The starting design was a 68-residue helical minibinder, modelled against an Activator of Hsp90 ATPase homologue 1/2-like C-terminal domain-containing protein from the Terrabacteria group.

Target sequence: MTTKDPNITAAIDGEPVAATLDPAADGYTLTMERQLDHPVDLVWAMLTDPAQLERWSPIVPDRALDSTGPASSRENPDDEPVDVEVLEVSAPTLLVHRWGPHRLTWRLTEEGDGTRLRLEHWFAERAEAPSFGAGWHVCFGGLTAALAHQEVGRAVGPLAMDYGWEQLHTRYADLLGAPTHAG

Starting binder sequence: MKRRKDLPKSLAYFLLSPEERKTVKELLELVEEAEKIGEEEADKVAKEFLEKNPEFADFYKDYKRLKR

The two are predicted to dock like this:
């Protein structure tokens, strides 16, 4: 029997499959948005504070992502460090950082008592977009659950397989017009 | 499973093919059933499966670590 966090499952199931994909420089940018029922400063902490990121994110930096300059991330303790250099930051609304050869831009906008979160993920290969869409959909389920609950499971990396990643991949492939099966 | 050497592990794991995902689901289901007997039986089942499917060893190692 697979052990799943029901709060993460509910958060994943509660969001529609939605993303846009646009050419950008010599690659592509995948854009995803979430409306979160929490204040912008709390959501900002979830994106920048290593103790909060550890609860939901595949990115666990060696320092707060609140100033430009070098930073490294390890998803697991024995991993090689991954470059997450902060390229631009304007708290609490804009964070731009590397993720290996990729780039992530996080934008937060206050909307009423809540926050609209927008992720722009740059990568080189168009065909990979559905996989990143499915992956972030699962991770954002973890983010949503972590914002609402002190104790939350994890849904990153290989654990995404416990949370319906395969079905999400097919749906993002249909949405974005990419091949459903590479083979 | 071919590892994308220029990518972080979590990005590379997002790029599993449908066939690779099916194979890892079979592994995880077998291990879950064996865990009902005990951790030693689960380790044995995983080892036997991964001998036939060695390309998934790193995936399983990371899965186990994260689940703890």

The binder's first helix and its flanking loops lay against the target's Trp99, His102 and Phe132. Its second helix ran past target Met161, Trp165 and His169, while its fourth covered target Pro158 and Leu159 and formed salt bridges with nearby aspartates.

All structures and effects described here were computed, not measured. Each round made one substitution in the template, the best design so far, and only a predicted improvement was carried forward.

## Round 1: p.Phe14Ile

Binder Phe14, in the first helix, touched target Phe132 and Gly135, with a backbone hydrogen bond to Ser131. The p.Phe14Ile variant was predicted to perform on par with the template. Isoleucine kept that bond and traded Gly135 for Trp165, suggesting that an aromatic ring was dispensable here.

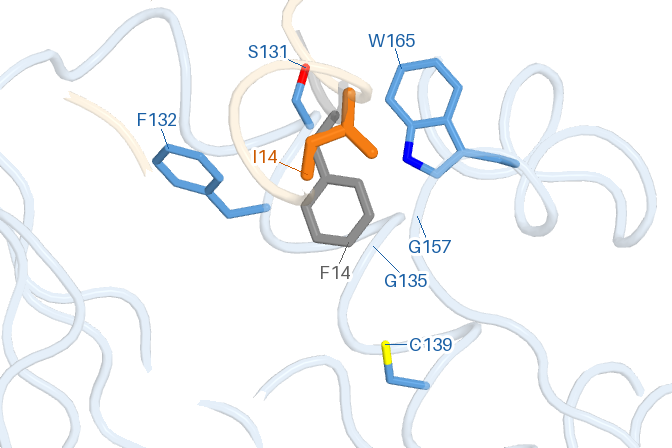
The p.Phe14Ile site, with the old side chain gray, the new one orange, and target residues including Ser131, Phe132 and Trp165 blue. In every panel, a dashed line is a polar contact in that particular model; the discussion ignores those that don't recur across predictions.

## Round 2: p.Lys25Leu

In the binder's second helix, Lys25 only grazed target Met161 and Glu166. Modelling p.Lys25Leu suggested unchanged binding. Leucine settled against Met161, but this nonpolar contact apparently added little, and leucine had no charge to offer Glu166.

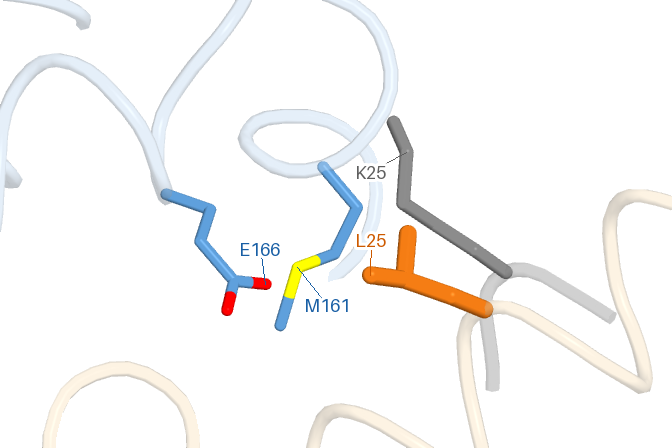
The p.Lys25Leu site with target Met161 and Glu166.

## Round 3: p.Asp62Thr

Binder Asp62, in the fourth helix, touched target Pro158 and sat near the like-charged Asp79. With p.Asp62Thr, predicted binding held steady. Threonine kept Pro158, removed the charge and hydrogen-bonded to target Asp79's neighbor in that loop, Asn76. Exposure to water may have made both the old repulsion and the new bond minor.

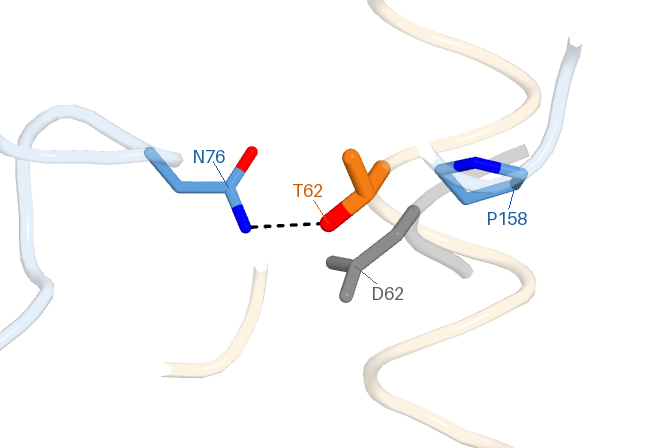
The p.Asp62Thr site with target Asn76 and Pro158.

## Round 4: p.Arg21Trp

From the binder's second helix, Arg21 reached target Met161, Trp165, Glu166 and His169. The p.Arg21Trp substitution left expected binding level with the template. Tryptophan retained only Met161 and Trp165, its broad ring perhaps compensating for the lost polar neighbors.

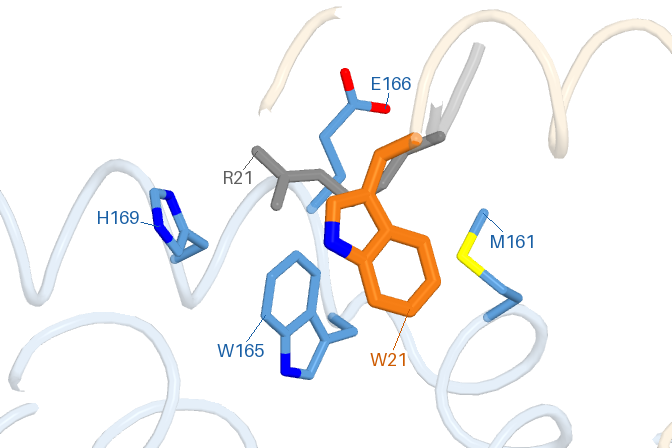
The p.Arg21Trp site with target Met161, Trp165, Glu166 and His169.

## Round 5: p.Pro8Tyr

Binder Pro8, just before the first helix, rested on target Val82 and Gly100. Built from the template, the p.Pro8Tyr variant was the weaker predicted binder. Tyrosine found no lasting contact. Proline is compact and restricts the backbone, so both fit and loop shape may have suffered.

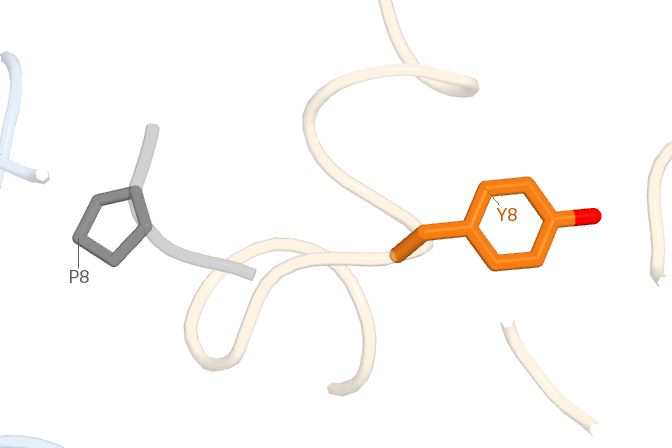
The p.Pro8Tyr site, with the old binder laid onto the new pose and no target residue near enough to draw.

## Round 6: p.Ser10Thr

Binder Ser10, in the first helix, hydrogen-bonded to target Glu75. Against the target, the p.Ser10Thr variant was predicted to outperform the template, and it became the new template. Threonine kept the Glu75 bond, added another through its backbone, touched Pro58, Trp99 and Gly157, and hydrogen-bonded to the Gly157 backbone. Its extra methyl group probably filled empty space while preserving the useful hydroxyl.

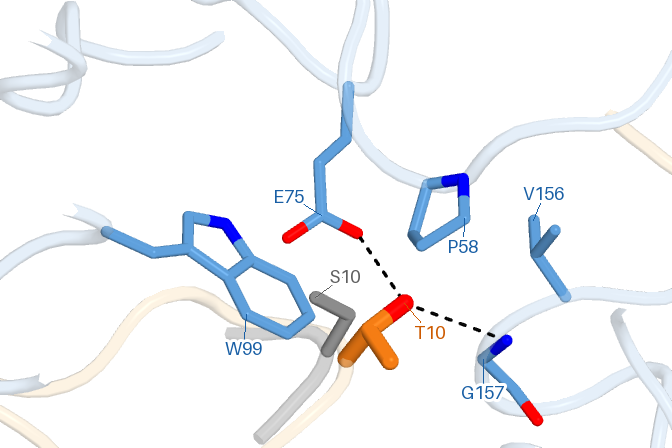
The p.Ser10Thr site with target Pro58, Glu75, Trp99 and Gly157.

## Round 7: p.Leu16Lys

Binder Leu16, in the loop after the first helix, had no consistent target contact. Modelling p.Leu16Lys pointed to poorer binding. Lysine merely brushed target Met161, while binder Thr10 lost its hydrogen bond to target Gly157 and binder Phe14 lost contact with the same glycine. Leucine may have been bracing these neighbors from within the binder.

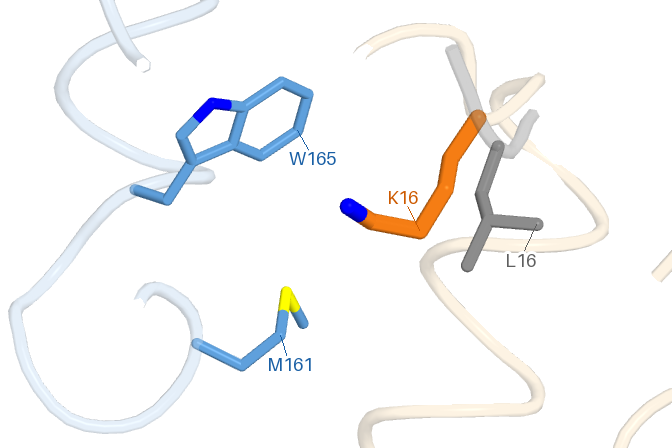
The p.Leu16Lys site with target Met161 and Trp165.

## Round 8: p.Phe14Leu

Binder Phe14 now lay among target Ser131, Gly135, Gly157, Ala160 and Trp165. With p.Phe14Leu, predicted binding improved, and the substitution joined Thr10 in the template. Leucine kept the backbone bond to Ser131 and touched Gly135 and Trp165. Contacts were lost overall, so they did not explain the gain. Leucine favors helices more than phenylalanine or isoleucine does, which may have helped, although isoleucine had been tried on an earlier template.

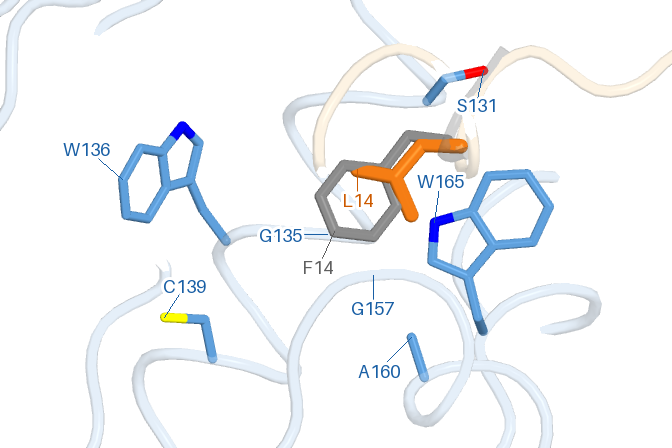
The p.Phe14Leu site with target Ser131, Gly135 and Trp165.

## Round 9: p.Leu11Ala

Binder Leu11, in the first helix, nestled among target Trp99, His102, His121 and Phe132. The p.Leu11Ala substitution lowered expected binding relative to the template. Alanine reached only Trp99, probably leaving this ring-lined pocket underfilled.

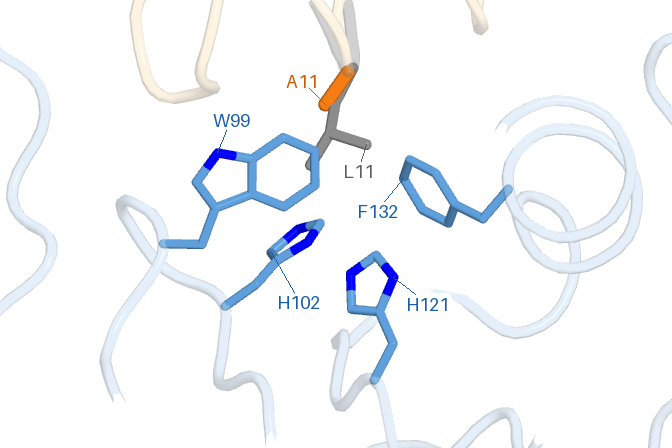
The p.Leu11Ala site with target Trp99, His102, His121 and Phe132.

## Round 10: p.Lys25Arg

In this template, binder Lys25 lay against target Met161 and formed a salt bridge with Glu166. The p.Lys25Arg variant was the stronger predicted binder and took over as template. Arginine kept the salt bridge and hydrogen-bonded to the Met161 backbone. Nearby, binder Arg21 exchanged its own Glu166 bridge for a hydrogen bond to target His169. Arginine's broad charged tip likely served two partners at once, as leucine in round 2 could not.

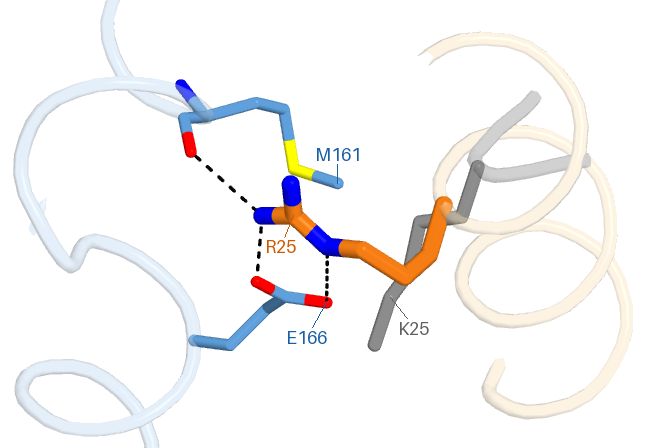
The p.Lys25Arg site with target Met161 and Glu166.

## Round 11: p.Glu33Tyr

Binder Glu33, farther along the second helix, made no regular contact with the target. The p.Glu33Tyr variant was predicted to perform about as well as the template. Tyrosine also stayed clear, presumably too distant for its ring to matter.

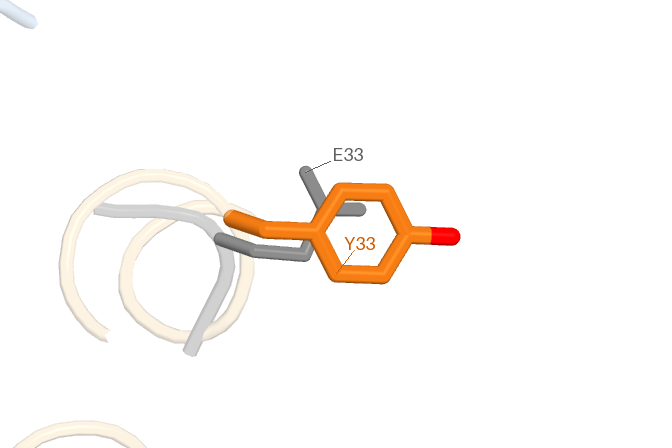
The p.Glu33Tyr site, with no target residue near enough to draw.

## Round 12: p.Leu15Glu

Binder Leu15, just after the first helix, leaned on target Glu128 and Phe132. Modelling p.Leu15Glu suggested far poorer binding. Glutamate lost Phe132 and placed a negative charge beside Glu128, whose salt bridge with binder Arg4 disappeared. Repulsion and lost hydrophobic contact probably compounded each other.

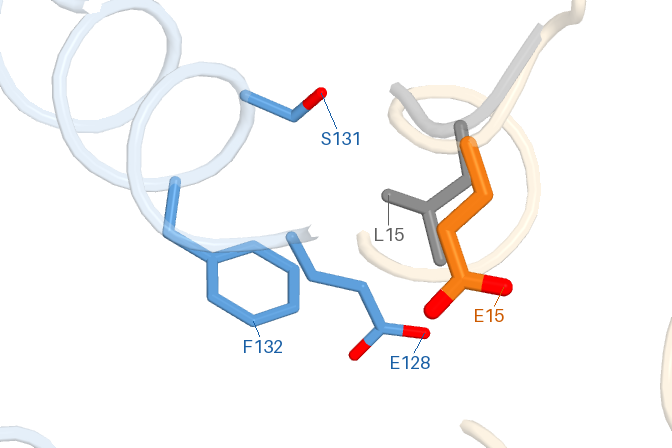
The p.Leu15Glu site with target Glu128, Ser131 and Phe132.

## Round 13: p.Glu35Arg

Binder Glu35, in the second helix, had no stable partner on the target. With p.Glu35Arg, predicted binding stayed about the same. Arginine found no partner either, so reversing a charge outside the interface seemed to matter little.

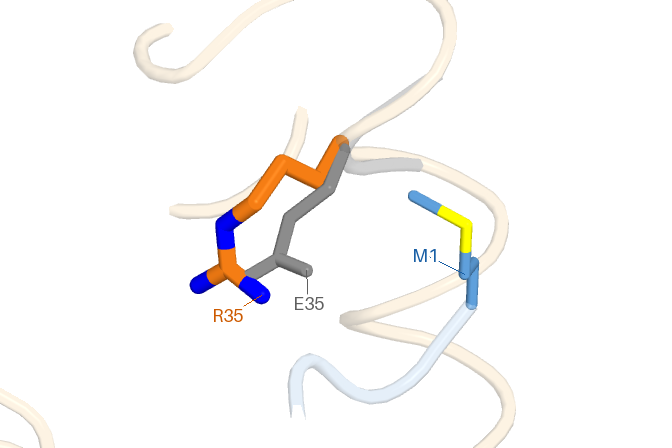
The p.Glu35Arg site with target Met1.

## Round 14: p.Arg65Tyr

Binder Arg65, in the fourth helix, touched target Asn76 and formed salt bridges with Asp78 and Asp79. The p.Arg65Tyr substitution brought expected binding below the template's. Tyrosine lay against Asn76 and Pro77 but lost the bridges, suggesting that this acidic loop valued charge over added ring surface.

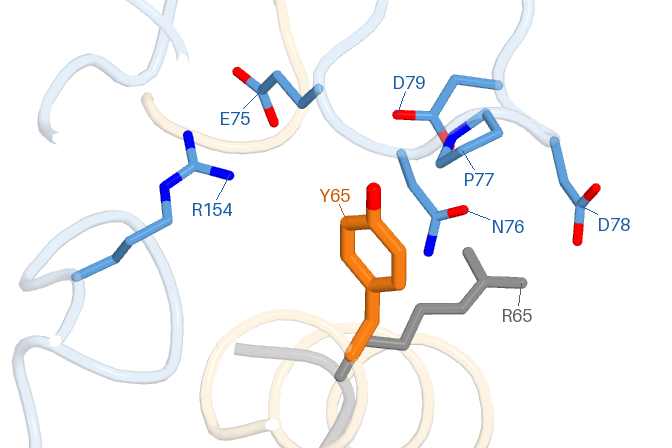
The p.Arg65Tyr site with target Asn76, Pro77, Asp78 and Asp79.

## Round 15: p.Arg21Tyr

Binder Arg21 now rested against target Trp165 and His169, hydrogen-bonding to the latter. The p.Arg21Tyr variant was by far the weaker predicted binder. Tyrosine touched Met161 and hydrogen-bonded to Trp165 but lost His169, and the distant binder residues Leu11 and Leu66 also shed contacts. Tryptophan had lost His169 without penalty in round 4, before that hydrogen bond formed, so either the newer template depended more on arginine or the two rings fitted differently.

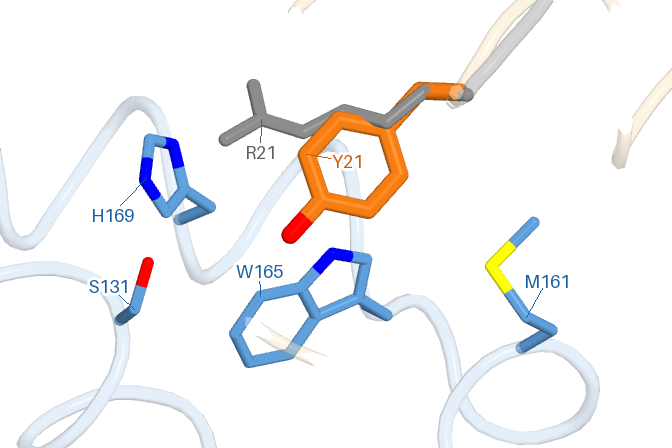
The p.Arg21Tyr site with target Met161, Trp165 and His169.

## Round 16: p.Leu7Ser

Binder Leu7, in the opening loop, covered target Pro101 and His102. The p.Leu7Ser variant was predicted to perform far worse than the template. Serine scarcely reached Pro101, and binder Leu11 lost contact with target His121. A small polar side chain probably could not secure this edge of the pocket.

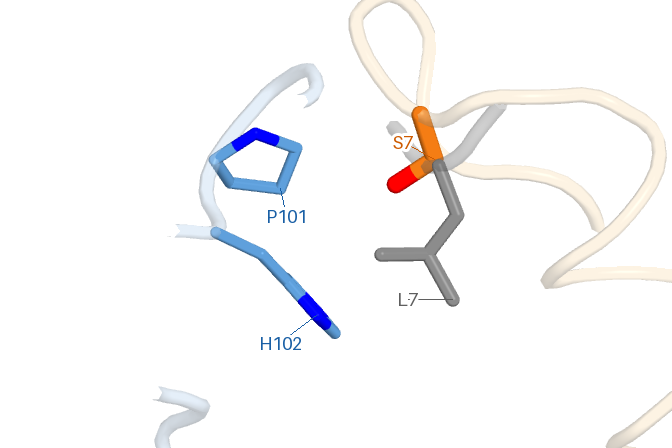
The p.Leu7Ser site with target Pro101 and His102.

## Round 17: p.Leu28Asp

Binder Leu28, in the second helix, sat against target Met161. Modelling p.Leu28Asp indicated much poorer binding. Aspartate held no contact with the target. Short, charged and unfavorable within helices, it likely suited neither the nonpolar methionine nor the binder's own fold.

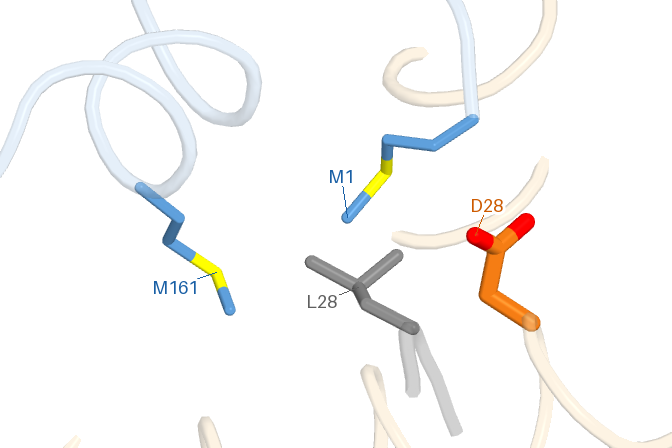
The p.Leu28Asp site with target Met1 and Met161.

## Round 18: p.Pro8Leu

Binder Pro8 now fitted against target Val82, Trp99 and Gly100. With p.Pro8Leu, predicted binding worsened sharply. Leucine only skimmed Pro101, binder Leu7 came away from target Pro101 and His102, and binder Arg4 lost its bridge to target Glu128. Together with round 5, this suggested that proline positioned the opening loop in a way the larger side chains could not.

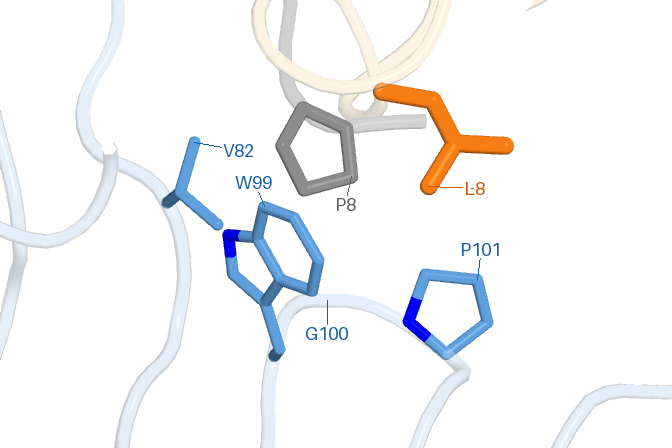
The p.Pro8Leu site with target Val82, Trp99, Gly100 and Pro101.

## What the predictions favored

The best design carried p.Ser10Thr+p.Phe14Leu+p.Lys25Arg. It was predicted to bind far better than the start, with a confidently modelled interface.

Final binder sequence: MKRRKDLPKTLAYLLLSPEERKTVRELLELVEEAEKIGEEEADKVAKEFLEKNPEFADFYKDYKRLKR

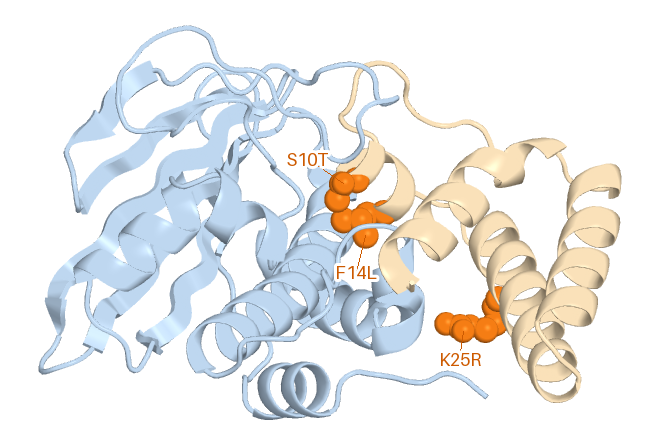
The whole final complex, with the target pale blue, the binder pale orange and the side chains that differ from the start as orange spheres.

The predictions favored a hydrophobic anchor in and around the binder's first helix: Leu7 over target Pro101 and His102, Pro8 shaping the loop, Leu11 in the pocket by target Trp99, and Leu15 against target Phe132. Within that helix, they preferred threonine's hydroxyl and methyl at position 10, beside target Glu75, and leucine at position 14, beside target Trp165.

Along the second helix, they favored Leu28 against target Met161, with Arg21 and Arg25 reaching target His169 and Glu166. In the fourth, they favored the positive charge of Arg65 facing target Asp78 and Asp79. Binder Tyr63, Leu66 and Lys67 also lay at the interface, around target Leu159, but were never varied.

The predictions argued against shrinking the anchoring leucines, placing acids beside target Glu128 or Met161, replacing binder Pro8, or exchanging the final design's Arg21 or Arg65 for tyrosine. Binder positions 33 and 35 tolerated change, but Leu16 appeared to matter without any lasting contact of its own. The modelled gains all came from conservative substitutions at positions already touching the target.